Designing a minibinder for a Listeria booriae DUF1413 protein

The target is a DUF1413 domain-containing protein from Listeria booriae, and the sequence used here may be just one domain of it. The site is a mostly helical surface with an adjoining loop, where a small hydrophobic patch lies among asparagines, a lysine and several acidic side chains.

Target sequence: MITLNELVAKCDTLDSQQKFRCRDLVAAVDWNREKRGKRIKIGSNFFDLVEAGEIEGVKALEKDSQNAQVYIKE

The starting binder, a helical design of 82 residues: SEMEREAIRKLIEQAKEVLKNKGKISEDEAKEDLRRIVKAALEVLGEDEDPKRLNTIENMDIEALVHAVERGIKKLEEILEQ

All structures and outcomes described here are computed, and none has been measured in the laboratory.

At the start, the binder's third helix and the following loop lie against target Asp48, Glu51 and Ala52, with binder Thr56 touching all three and binder Asp61 pairing with target Lys41. The fourth helix crosses target Asn45 and Leu49, reaching Asn5, Val8 and the loop residue Glu54. Each variant is built from, and compared with, the best design so far, called the template. All changes are in the binder.

The first variant, K52H+E63D, replaces a lysine salt-bridged to target Glu51 and a glutamate hydrogen-bonded to target Asn45. It outperforms the starting design in silico and becomes the template. Binder His52 rests against Glu51 and hydrogen-bonds to it, while the shorter Asp63 forms a salt bridge with target Lys41. Either new arrangement could account for the gain.

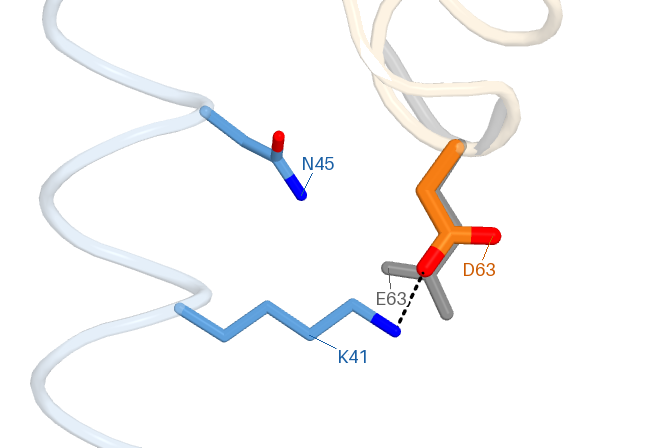
E63D near target Lys41 and Asn45, with the old side chain in gray, the new one in orange and target residues in blue. These views use one predicted model apiece and draw its polar contacts as dashes; only those that persist from model to model count as bonds in the text.

G23D+H67F alters a first-helix glycine with no steady target contact and a histidine that hydrogen-bonds to target Asn5 and lies against Asn5, Val8 and Leu49. The pair is predicted to strengthen binding, and both changes are kept. Phe67 gives up the hydrogen bond but covers the same residues plus target Leu4. Nearby, binder Lys75 gains a salt bridge to target Glu56, while binder Arg71 loses its packing and salt bridge with Glu54. Since Asp23 stays off the target, the likelier cause is a nonpolar ring suiting a nonpolar patch, though this variant cannot separate the two.

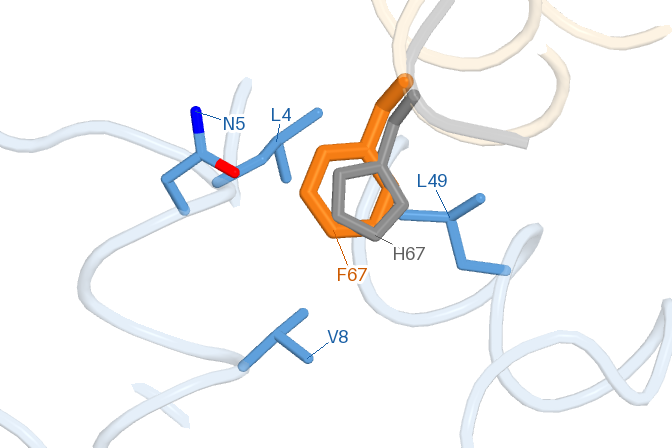
H67F with target Leu4, Asn5, Val8 and Leu49.

In A64R+A68E, two fourth-helix alanines become charged: Ala64, which sits against target Asn45 and Leu49, and Ala68, which touches target Glu54. The result is computed to be strongly unfavorable. Arg64 keeps the same neighbors, but Glu68 brings a negative charge close to Glu54. The binder shifts, picking up polar contacts with target Asn5, Lys38 and Asn45 while its His52 and Arg53 let go of target Glu51 and Ala52. Crowding and charge repulsion may both contribute.

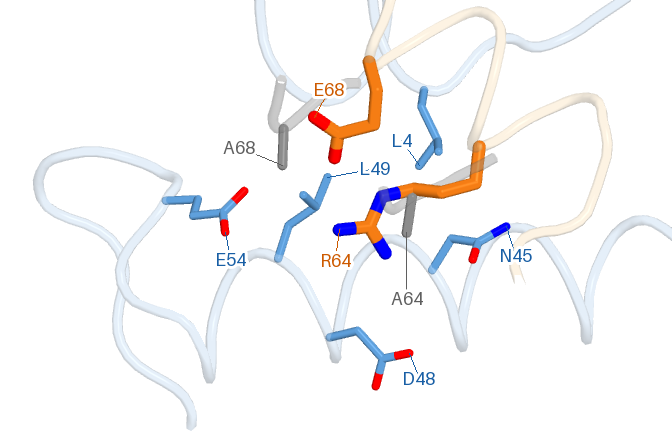
A64R+A68E with target Leu4, Asn45, Asp48, Leu49 and Glu54.

R71N shortens a side chain that hydrogen-bonds to the backbone of target Glu54 and, in this template, pairs with Glu56. This single change is expected to help, and it is carried forward. Asn71 retains the backbone bond and adds one to the Glu54 side chain. A compact amide probably fits this loop with less cost in flexibility than arginine, and binder Lys75 is already there to pair with Glu56.

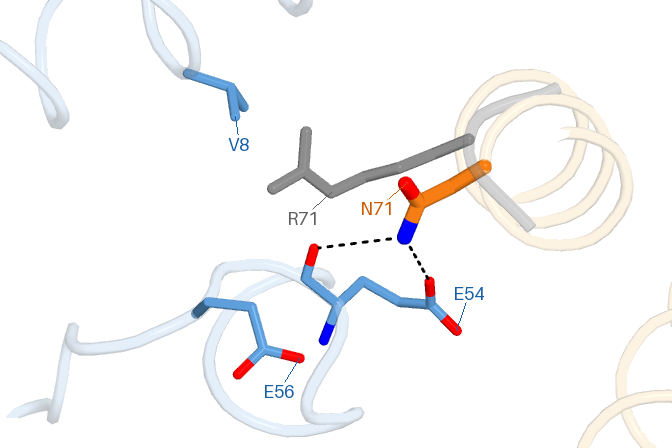
R71N with target Val8, Glu54 and Glu56.

M60T+N71W exchanges that asparagine, with its bonds to Glu54, along with the loop methionine lying on target Asp48. The variant underperforms badly in silico. No reliable bound arrangement emerges, so there are no contacts to interpret. Threonine may be too short to stand in for methionine, or tryptophan too bulky beside the target loop.

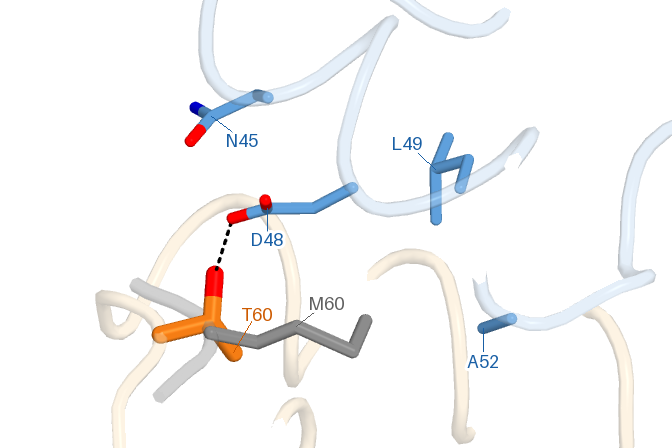
M60T with target Asn45, Asp48, Leu49 and Ala52.

D63Y+A68R enlarges Asp63, which by now only grazes target Leu4 and Asn45, and Ala68, which lies against target Glu54. It is predicted to weaken binding greatly, and the binder cannot be placed with confidence. Arginine might seem a natural partner for Glu54, but there may be no room for it, and the tyrosine could equally be at fault.

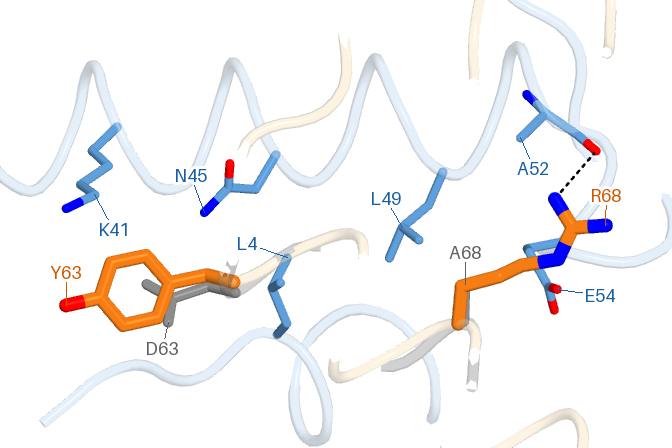
D63Y+A68R with target residues including Lys41, Asn45, Leu49 and Glu54.

K20A+A40S changes residues in the binder's first and second helices, neither in steady contact with the target. The computed effect is neutral, and the template stays. The new residues also remain clear of the target, which probably explains the indifference. Binder Arg53 gains a hydrogen bond to the backbone of target Ala52, without evident benefit.

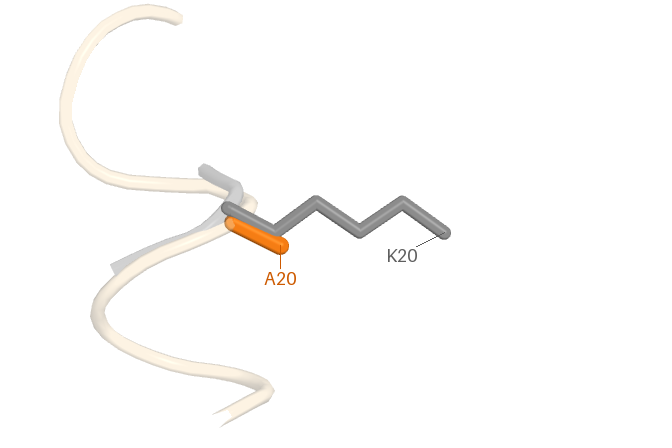
K20A, with no target residue near enough to be drawn.

F67Y adds a hydroxyl to the ring covering target Leu4, Asn5, Val8 and Leu49. Predicted binding is essentially unchanged, so phenylalanine is retained. Tyr67 loses touch with Leu4 but keeps the others, suggesting that the six-membered ring does the useful work and the hydroxyl is simply tolerated.

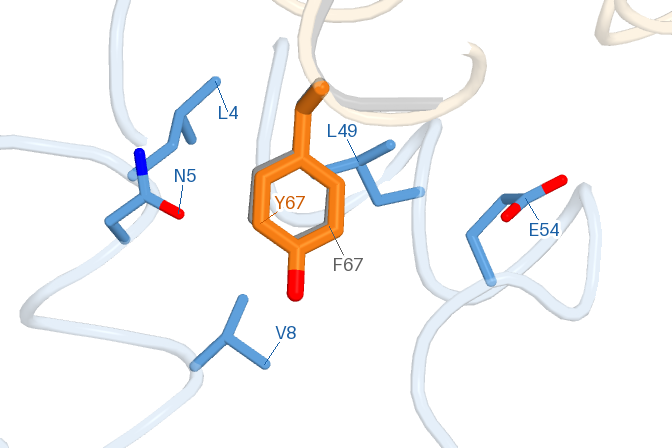
F67Y with target Leu4, Asn5, Val8, Leu49 and Glu54.

F67Y+E70R repeats that substitution on the patch and reverses the charge of Glu70, which only brushes target Asn5. It comes out level with the template in silico and is not adopted. Here Tyr67 does reach Leu4, binder Met60 picks up target Leu49, and Arg70 finds no lasting partner. Position 70 appears to contribute little.

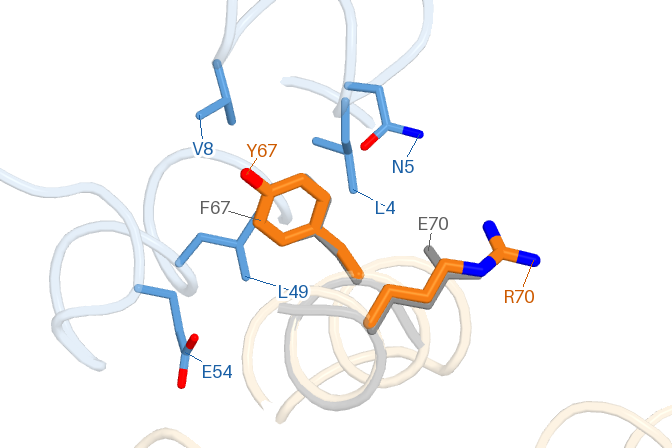
F67Y+E70R with target Leu4, Asn5, Val8, Leu49 and Glu54.

R53K+M60R replaces the arginine resting on target Ala52 and the methionine resting on target Asp48. Together the changes are expected to hurt a great deal, and the model settles on no trustworthy complex. The first is conservative and the second offers Asp48 an opposite charge, so a plausible reading is that charge matching cannot replace the original packing. Neither change can be singled out.

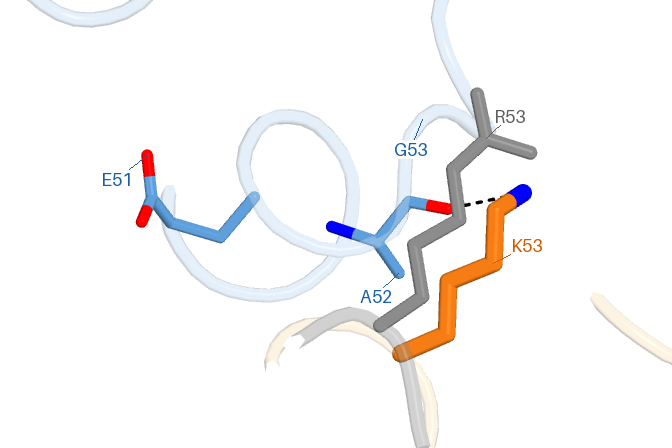
R53K with target Glu51, Ala52 and Gly53.

F67L puts a smaller, aliphatic side chain where the ring meets target Leu4, Asn5, Val8 and Leu49. This is computed to be unfavorable. Leu67 no longer reaches Val8, and a new bond from binder Arg53 to the backbone of target Ala52 does not compensate. Leucine seems to cover the patch less completely than a flat ring.

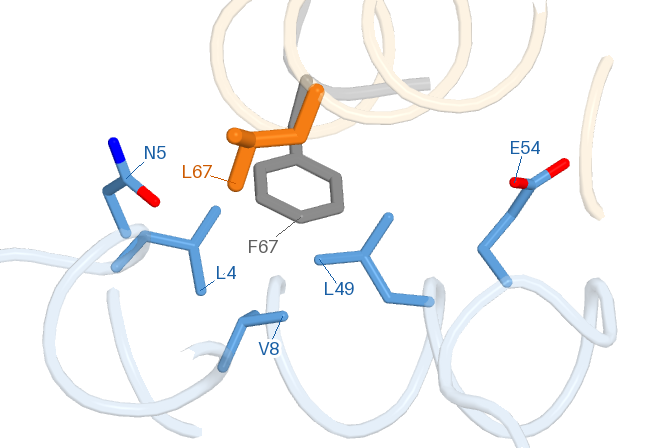
F67L with target Leu4, Asn5, Val8, Leu49 and Glu54.

A68L+N71T changes two neighbors of target Glu54, the alanine that touches it and the asparagine that hydrogen-bonds to it. The variant underperforms the template in silico. Leu68 contacts target Leu49 and Glu54, and binder Met60 and Phe67 also gain packing, but Thr71 merely leans on Glu54 and binder Ala64 loses Leu49. The extra packing apparently counts for less than the hydrogen bonds and close fit given up.

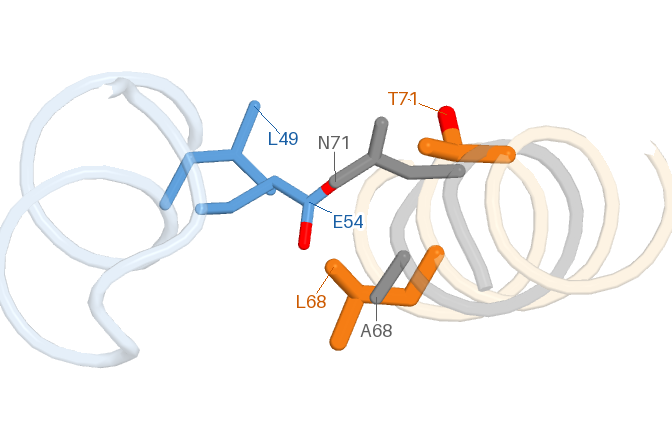
A68L+N71T with target Leu49 and Glu54.

I57E+F67H puts a charge in place of Ile57, in marginal contact with target Ala52, and returns the phenylalanine on the hydrophobic patch to histidine. The prediction is much weaker binding, with no dependable placement of the binder. That agrees with the earlier gain when phenylalanine came in, although trading isoleucine for glutamate could also disturb the binder's own helix packing.

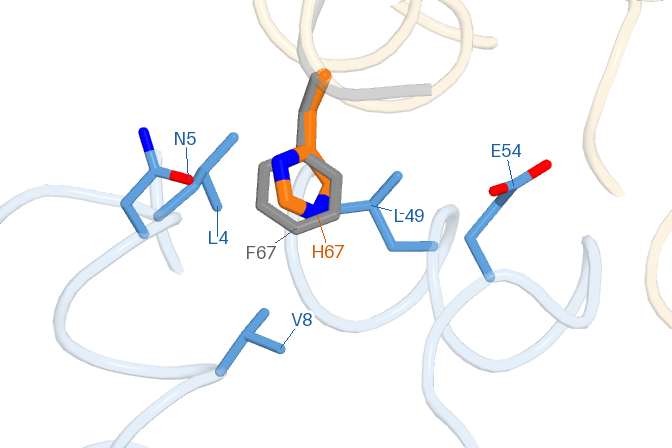
F67H, with the variant laid onto the template's pose, beside target Leu4, Asn5, Val8, Leu49 and Glu54.

R53Q+F67W neutralizes the arginine against target Ala52 and enlarges the ring on the patch. It is computed to be highly unfavorable. The contacts hardly explain so large a drop: Gln53 still touches Ala52 and bonds to its backbone, while Trp67 covers target Leu4, Val8 and Leu49 and hydrogen-bonds to Asn5. Binder Asn71 does lose its bond to the Glu54 side chain, perhaps because the larger ring nudges the helix.

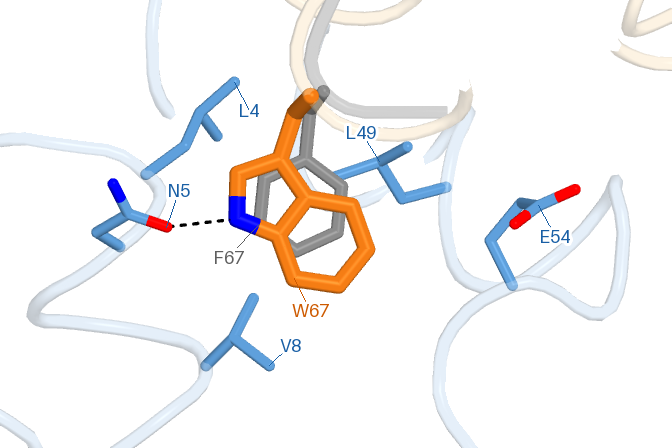
F67W with target Leu4, Asn5, Val8, Leu49 and Glu54.

H52E+A64Q replaces the histidine bonded to target Glu51 and the alanine tucked against target Asn45 and Leu49. This variant underperforms by a wide margin in silico, leaving its position on the target uncertain. Glutamate would face another acid, and glutamine would need more space than a methyl group, so either could be responsible.

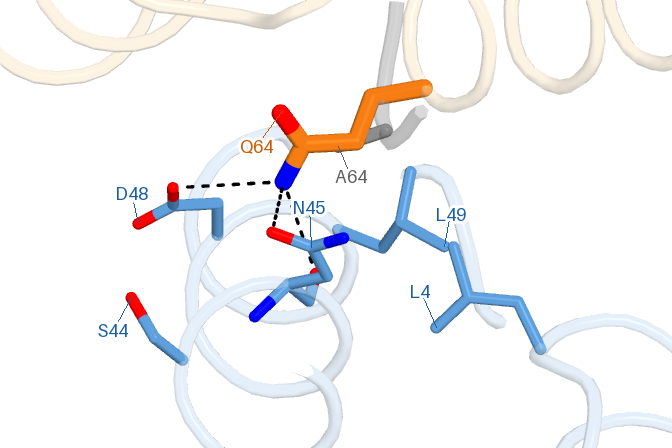
A64Q with target Leu4, Ser44, Asn45, Asp48 and Leu49.

D61N+N71S alters the aspartate paired with target Lys41 and the asparagine bonded to target Glu54. It is predicted to weaken binding sharply. Asn61 hydrogen-bonds to target Asn45 instead, and binder Asp63 takes over the Lys41 salt bridge, but Ser71 scarcely reaches Glu54 and binder Ala64 comes off Leu49. Serine is probably too short, and the substitute salt bridge may not equal the original.

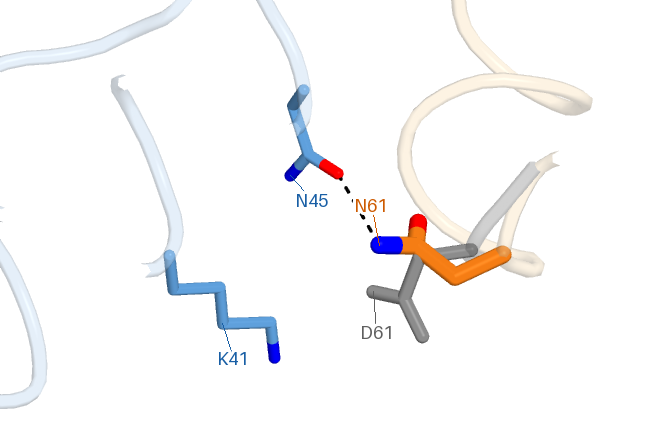
D61N with target Lys41 and Asn45.

A64S+K75M adds a hydroxyl to the alanine on target Asn45 and Leu49 and removes the charge that pairs with target Glu56. The combination is expected to hurt severely, and it yields no convincing bound structure. Burying a hydroxyl against leucine and giving up the salt bridge are both plausible costs, which this variant cannot distinguish.

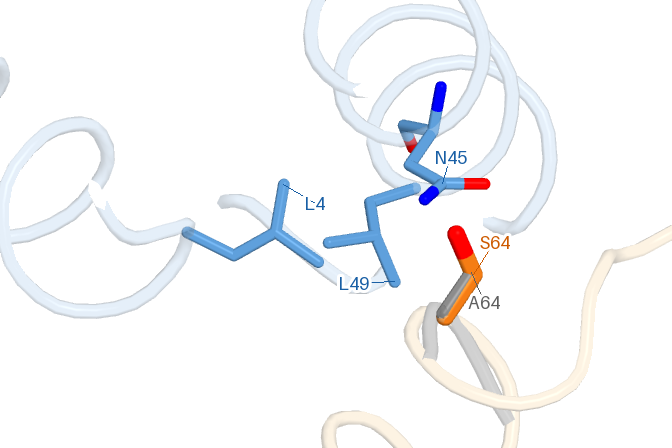
A64S, with the variant laid onto the template's pose, beside target Leu4, Asn45 and Leu49.

D63E+E70R changes two acids with only glancing contacts, Asp63 near target Leu4 and Asn45, and Glu70 near target Asn5. It makes no appreciable difference in silico, and the template stands. Glu63 recovers its original hydrogen bond to Asn45, while Arg70 again has no steady partner. This hints that His52 mattered more in the first variant, though the background has since changed.

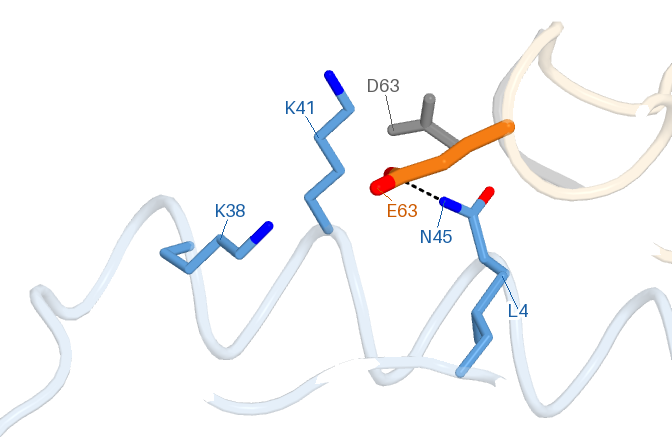
D63E with target Leu4, Lys38, Lys41 and Asn45.

H52K+F67M restores lysine where histidine packs and bonds against target Glu51, and puts a flexible chain in place of the ring on the patch. The computed effect is very unfavorable. Lys52 regains its salt bridge, Met67 touches the same residues as phenylalanine, and binder Arg53 bonds to the backbone of target Ala52, so the contacts alone do not explain it. The rigid rings may provide a fit that flexible chains cannot.

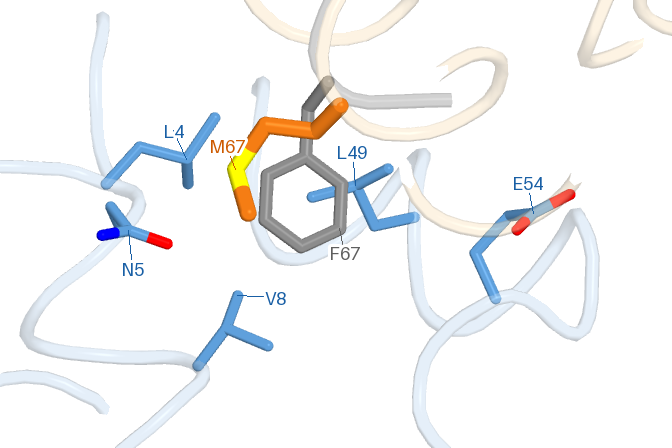
F67M with target Leu4, Asn5, Val8, Leu49 and Glu54.

The best design overall carries G23D+K52H+E63D+H67F+R71N. It far outperforms the starting design in silico, and its interface is predicted with confidence.

Final sequence: SEMEREAIRKLIEQAKEVLKNKDKISEDEAKEDLRRIVKAALEVLGEDEDPHRLNTIENMDIDALVFAVENGIKKLEEILEQ

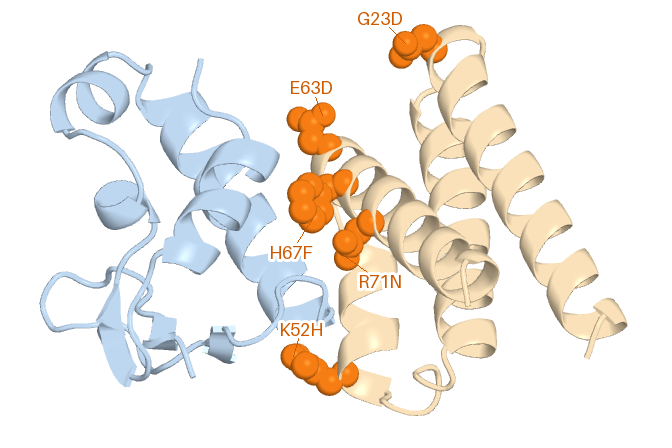
The whole final complex, with the target in pale blue, the binder in pale orange and side chains that differ from the start as orange spheres.

Against this target, the predictions favor a six-membered aromatic ring at binder position 67, spread over target Leu4, Asn5, Val8 and Leu49. Phenylalanine and tyrosine serve about equally, leucine does worse, and histidine, methionine and tryptophan all fare poorly in variants with a second change. They also favor asparagine at 71, bonding to both the backbone and side chain of target Glu54. These two positions have the firmest evidence, since each was changed alone.

The remaining preferences are inferred from paired changes and modelled contacts. They point to alanine at binder positions 64 and 68, where the helix runs close to the target, and histidine at 52 against target Glu51. Binder Arg53, Met60 and the never-varied Thr56 supply packing along the target helix from Asp48 to Ala52, while an acid at 61 and a base at 75 meet target Lys41 and Glu56. Binder positions 20, 40 and 70 look tolerant, and 63 accepts either acid. The predictions argue against bulky or polar replacements for the two alanines, against acids facing target Glu51 or Glu54, and against trading well-placed hydrogen bonds for extra packing.